Substitutions in a minibinder against phosphoglycerate mutase

The target was the 2,3-diphosphoglycerate-dependent phosphoglycerate mutase of Flammeovirga, or possibly one domain of it. The binding site spanned helices and loops, where aromatic and aliphatic side chains lay among polar and charged ones.

Target sequence: MSMTIYLVRHTTPDVDASKILYGQTDLDIVDSFQDELNAIKDKTNNTLFNTIYYSPLLRCEKLALSLTGDLKLPDPRLKEIFYGDWEMNQFSELRSNIKEWVKVFDHKPAPNGESLMDVQTRVRSFWQDRIEYKEGDQIAIVTHGVVMRIILSHFLEMPLKNIFRFQFDFGKVIKLTMTEEGLVKIHI

Starting sequence of the 66-residue minibinder: MSDFFNDEGDNNFDNYMTYLTIKTQYEELKKSGDADPEDLEEMEELVEEMQEYMDKIFKKEDAEEQ

Predicted starting complex, target first:
Amino acid sequence: MSMTIYLVRHTTPDVDASKILYGQTDLDIVDSFQDELNAIKDKTNNTLFNTIYYSPLLRCEKLALSLTGDLKLPDPRLKEIFYGDWEMNQFSELRSNIKEWVKVFDHKPAPNGESLMDVQTRVRSFWQDRIEYKEGDQIAIVTHGVVMRIILSHFLEMPLKNIFRFQFDFGKVIKLTMTEEGLVKIHI
Amino acid sequence: MSDFFNDEGDNNFDNYMTYLTIKTQYEELKKSGDADPEDLEEMEELVEEMQEYMDKIFKKEDAEEQ
Repeated sequence: MSMTIYLVRHTTPDVDASKILYGQTDLDIVDSFQDELNAIKDKTNNTLFNTIYYSPLLRCEKLALSLTGDLKLPDPRLKEIFYGDWEMNQFSELRSNIKEWVKVFDHKPAPNGESLMDVQTRVRSFWQDRIEYKEGDQIAIVTHGVVMRIILSHFLEMPLKNIFRFQFDFGKVIKLTMTEEGLVKIHI
Repeated sequence: MSDFFNDEGDNNFDNYMTYLTIKTQYEELKKSGDADPEDLEEMEELVEEMQEYMDKIFKKEDAEEQ
């Protein structure tokens, strides 16, 4: 007696992610998209989703529109953390700033950007508005790394400062099952 | 250390965030005086290994920028 929710991290973005901090910058997909999409479909058991919620950022939108679902709904509350002034800067230039920010990033935003609590607030609002128990429903949430970490941290009652204890690649799929009572099991 | 840090593809930022959060927790624990000295030493060794790994990654990236 459960509802199934798949958390899906977008595919590889058109940026050198090893060097560039990008957040809400609206980067496109790359040539490996089709192979990554096929892998995601396998990890979701080729599910026909009742509803696919997705971040309106292009890398999530293109993925969500390529999955099979009855209803596809963009929601801006699913966007990645906004790094503000740091967006599209080289990571090597930001190292000292990030080092100081990590000490307070749960409650202090990046310059002209968001804190983890800011993201948590909008993601919690999304969940409360959109996620309603329906026995047997198959839901997808196509989103970003920080957002998925925050969703997991909520159900595990983890402090926000610990969310980078989760590690997952582009195209990661995490299956959740939820009971009518709201109990969530995370499938690893 | 590469098994602990995923060095496939584009995970340098995520790995750096992991390192920084663990280092911050170590610094807070050390400052508090609450930790078993042996546990603190083990954690210090881990943080040093993580730092060496991240320094190698950033040295490689710095060279590529030149």

All structures and effects on binding were obtained by computation, not by experiment.

In the starting model, the binder's first helix laid F13, Y16, M17 and L20 across a hydrophobic surface that included target F91, I98 and V102. Its second helix met target K19, F91, S92 and R95. Each mutant was made from the best design so far, the incumbent, and compared with it.

Following N6->D and T21->S, the binder was predicted to bind the target less tightly. Binder N6, in a loop, had hydrogen-bonded to target D169, while T21, in the first helix, had grazed target V102, F105 and K161. An aspartate might have repelled target D169, but the mutant could not be placed reliably on the target, and neither substitution was tested alone. Both were discarded.

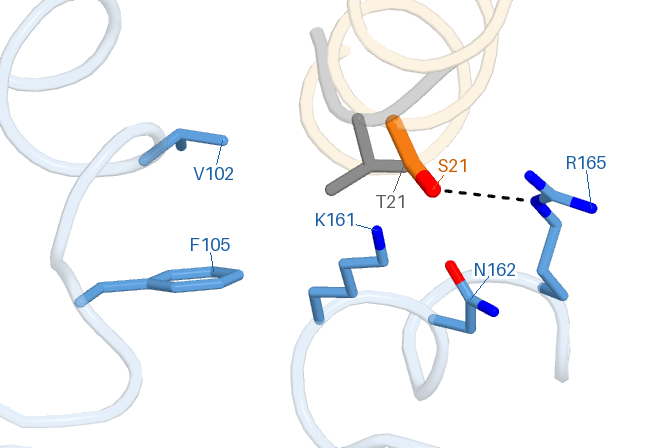
T21->S near target V102, F105 and K161, with the old side chain gray, the new one orange and target residues blue. In every panel, a dashed line is a polar contact in that particular model; the discussion ignores those that don't recur across predictions.

For the T21->H mutant, the modelled interface bound worse. The threonine had made only light contact, so a bulkier ring may have fitted poorly beside target V102 and F105. No dependable structure emerged to confirm this, and the starting design remained the incumbent.

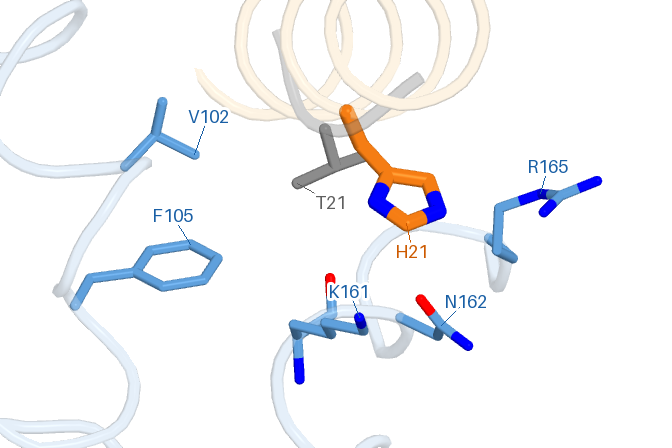
T21->H near target V102, F105 and K161.

The interaction made by the mutant with F13->L and E61->D lost predicted strength. Binder F13, in the first helix, had nestled against target L21, Y83, F91 and I98, whereas E61, in the second, had only brushed target S18 and K19. Leucine may have filled the hydrophobic cluster less fully, but the mutant's position was uncertain and the two effects could not be separated. Neither substitution was kept.

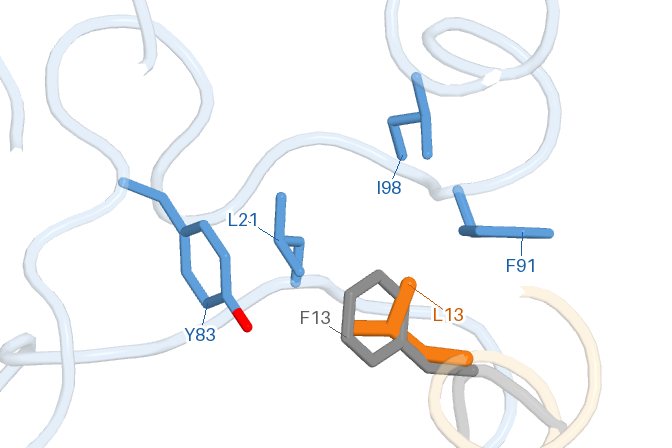
F13->L among target L21, Y83, F91 and I98.

Computed binding after Y16->G and T21->R was greatly reduced, and the incumbent stood. Binder Y16 had rested on target F91, R95 and I98. Glycine removed that ring and probably loosened the first helix, while arginine may have brought a positive charge too near target K161. Either could explain why no convincing complex was found.

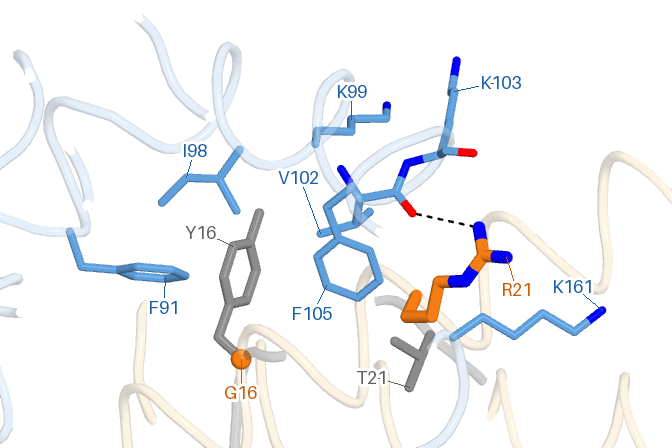
Y16->G and T21->R with target F91, I98, V102, F105 and K161.

Following E61->L, the binder was predicted to bind far more tightly. Where glutamate had skimmed the surface, leucine packed against target K19, F91 and S92. Other contacts appeared too: binder M17 with target W101, binder F58 with target S92, and binder E65 with target Q90. A nonpolar side chain probably covered the phenyl ring and the lysine's hydrocarbon stem without the cost of burying a charge. This mutant became the incumbent.

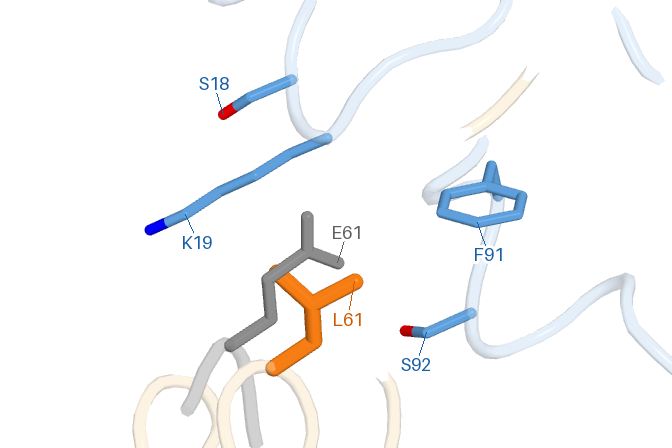
E61->L beside target S18, K19, F91 and S92.

For the T24->L mutant, the modelled interface bound better. Binder T24, in the first helix, had made no lasting contact, but leucine reached target V102 and K103. The longer side chain apparently extended the helix's hydrophobic face, and leucine's greater preference for helices may also have helped. The substitution was carried forward alongside E61->L.

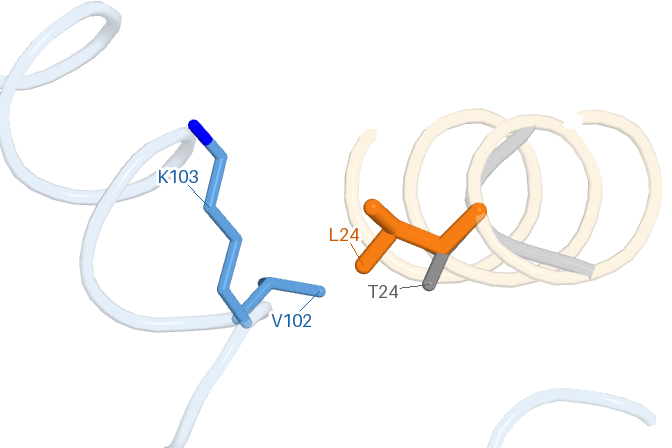
T24->L beside target V102 and K103.

The interaction made by the E65->N mutant kept roughly the predicted strength of the incumbent. Binder E65, in the second helix, had hydrogen-bonded to target S92 while lying near the like charge of target E93. Asparagine preserved that bond, removed the charge and hydrogen-bonded to target Q90. These changes may have counted for little because water competes for polar groups and screens charges. E65 was retained.

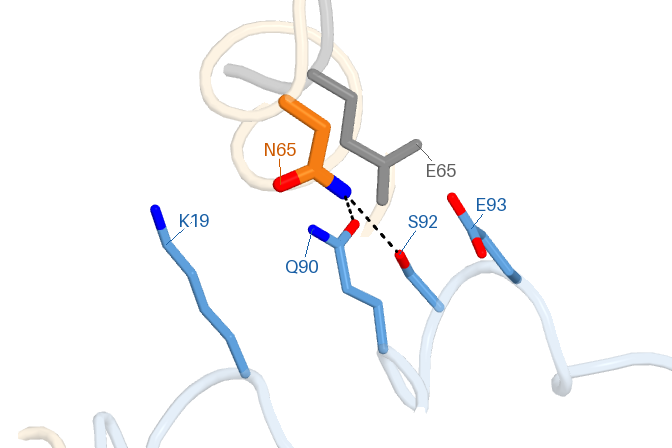
E65->N near target Q90, S92 and E93.

Computed binding after D7->E and I22->E was essentially unchanged. Binder position 7, in a loop, made no persistent contact with either side chain. At position 22, in the first helix, packing against target R165 gave way to a salt bridge with it, plausibly an even exchange once the cost of stripping water from the charges was paid. Neither substitution was adopted.

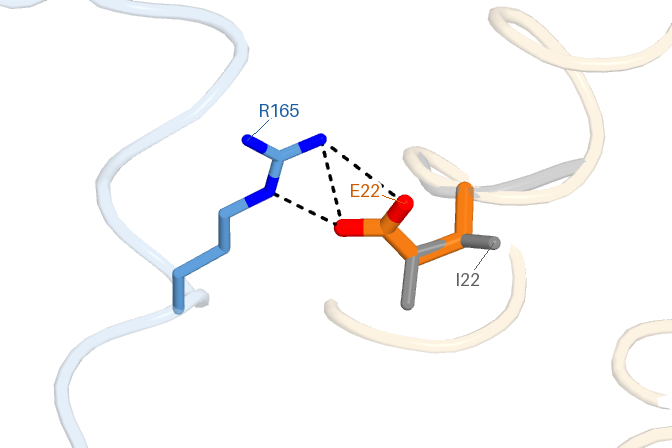
I22->E beside target R165.

Following F58->Y, the binder was predicted to bind far less tightly. Binder F58, in the second helix, had lain against target F91, S92 and R95, and tyrosine lost the S92 contact. Farther away, binder M17 left target W101 and binder F13 met target F164. The added hydroxyl may have been hard to accommodate, although these modest shifts did not fully explain so large a loss. F58 stayed.

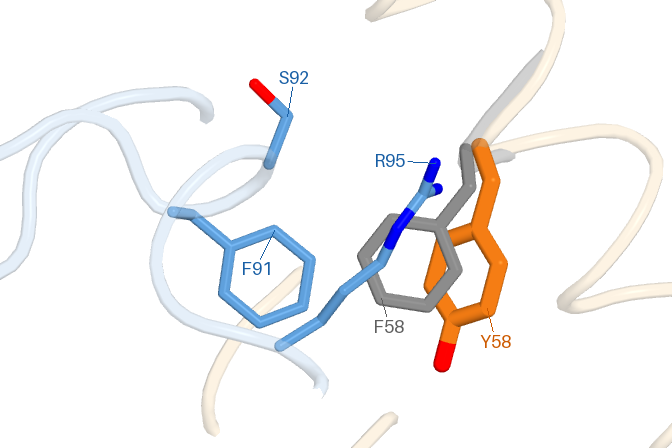
F58->Y against target F91, S92 and R95.

For the mutant with E8->N and I22->Y, the modelled interface bound better. Binder E8, in a loop, had lacked a stable contact, and asparagine only grazed target D169. Tyrosine touched target R165 more lightly than isoleucine had. The gains lay elsewhere: binder D10 packed against target F170, and binder F13 and D14 against target F164, although binder M17 lost target W101. Removing a negative charge near target D169 may have let the loop settle, but neither substitution could be credited alone. Both passed into the new incumbent.

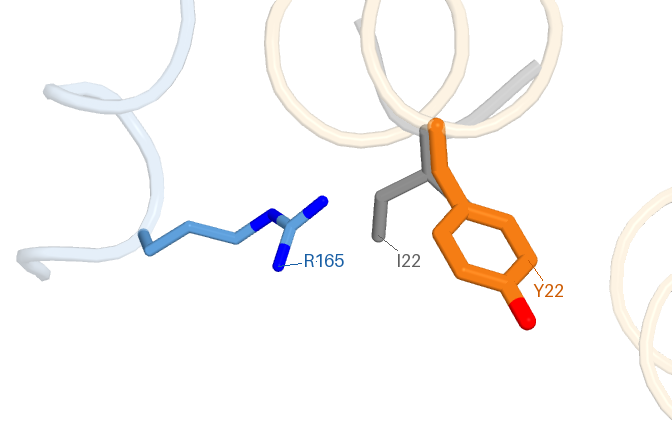
I22->Y beside target R165.

The interaction made by the N12->W mutant lost much of its predicted strength. Binder N12, early in the first helix, had hydrogen-bonded to the backbone of target S18 and touched target F91. Tryptophan kept these contacts, bonded to the backbone of target A17 and packed against target S18, K19 and I98. However, binder N11 lost its hold on target Q167, and binder F13 parted from target F91. The large ring seemed to gain its contacts by displacing its neighbors, and it was rejected.

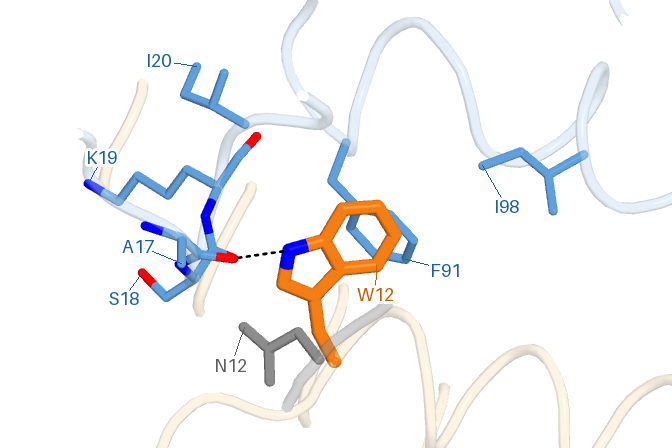
N12->W among target A17, S18, K19, F91 and I98.

Computed binding after Y16->A and E65->L fell sharply. Alanine still touched target F91, but lost the tyrosine's packing against target R95 and I98 and its hydrogen bond to the R95 backbone. Leucine lay against target Q90 and E93 without the hydrogen bond to target S92. Binder L61 also lost target F91. The missing ring was the likelier cause, since position 65 had tolerated asparagine, but leucine could have contributed. Both substitutions were dropped.

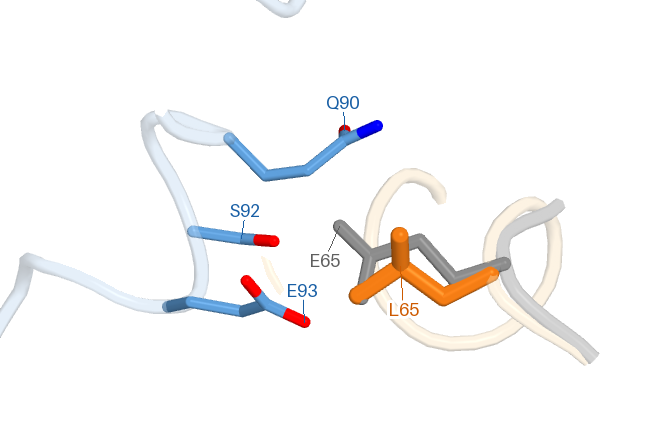
E65->L near target Q90, S92 and E93.

Following L20->F and D62->Y, the binder was expected to bind much less tightly. Phenylalanine met target I98, K99 and V102 as leucine had, but its bulk may have displaced binder L24, which lost target V102. In the second helix, tyrosine gave up the salt bridge from binder D62 to target R95 and found no lasting replacement. Either change could have been costly, and the incumbent stood.

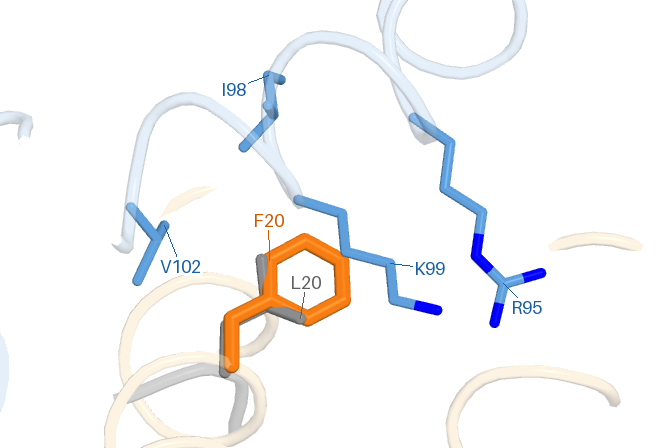
L20->F against target I98, K99 and V102.

For the mutant with T18->L and L20->K, the modelled interface bound far worse. Binder T18, in the first helix, had hydrogen-bonded to the backbone of target F164, whereas leucine offered only packing against target F164 and R165. Lysine still touched target K99 and V102 but lost target I98, putting a charge on a hydrophobic patch beside another lysine. Binder Y16 also lost its bond to the backbone of target R95. New contacts with target W101 and F105 evidently did not compensate, and the pair was discarded with the blame unresolved.

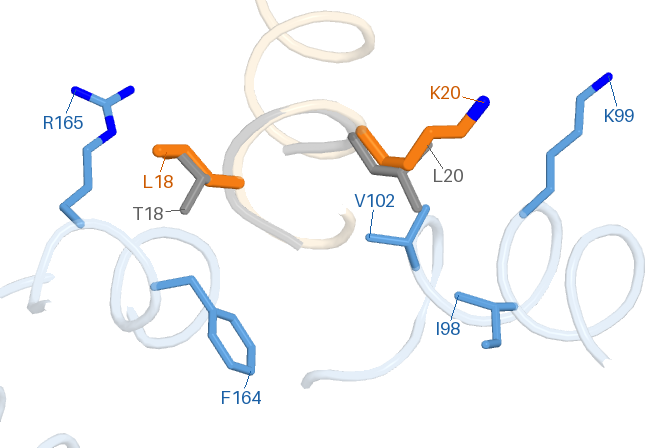
T18->L and L20->K with target I98, K99, V102, F164 and R165.

The interaction made by the F58->S mutant was predicted to be far weaker than the incumbent's. Serine touched and hydrogen-bonded to target R95 but no longer reached target F91 or S92, and binder D10 and D14 lost packing elsewhere. A small polar group apparently could not replace the broad nonpolar face of the ring. F58 was again retained.

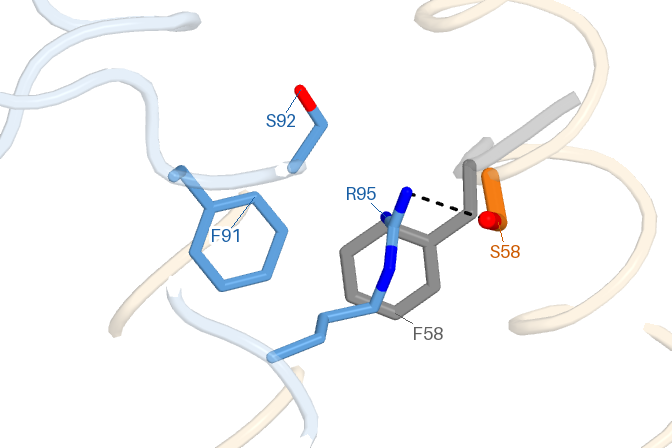
F58->S near target F91, S92 and R95.

The best design of the series therefore carried E8->N, I22->Y, T24->L and E61->L. Its interface was modelled with confidence, and it was predicted to bind far better than the starting design.

Final sequence: MSDFFNDNGDNNFDNYMTYLTYKLQYEELKKSGDADPEDLEEMEELVEEMQEYMDKIFKKLDAEEQ

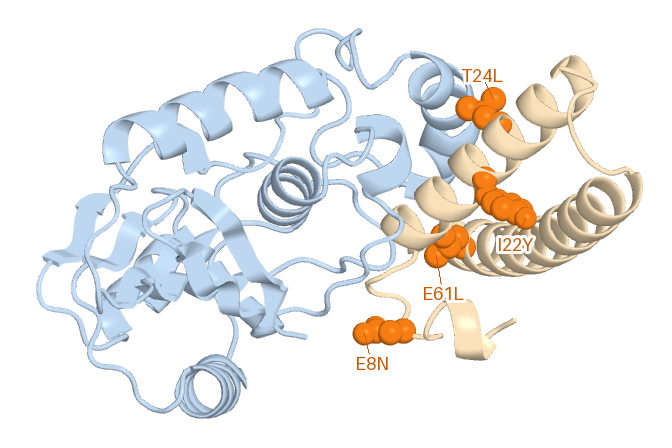
The whole final complex, with the target pale blue, the binder pale orange and side chains that differ from the start as orange spheres.

Overall, the predictions favored well-fitted nonpolar side chains over target F91, I98 and V102. The clearest cases were leucine at binder positions 61 and 24, and phenylalanine at 58, where both tyrosine and serine fared far worse. Binder F13, Y16 and L20 completed this surface, although they were changed only in paired substitutions, along with M17, which was never varied.

Around that core, the favored design kept hydrogen bonds from binder N12 and T18 to the target backbone, and salt bridges from binder D14, D62 and E64 to target R149, R95 and K19, respectively. Binder N8 and Y22 were favored as a pair, and positions 7, 22 and 65 allowed some variety. The predictions argued against bulky replacements at binder positions 12 and 21, against small or polar residues in the hydrophobic core and, less certainly, against trading the polar contacts at 18 and 62 for larger hydrophobic groups.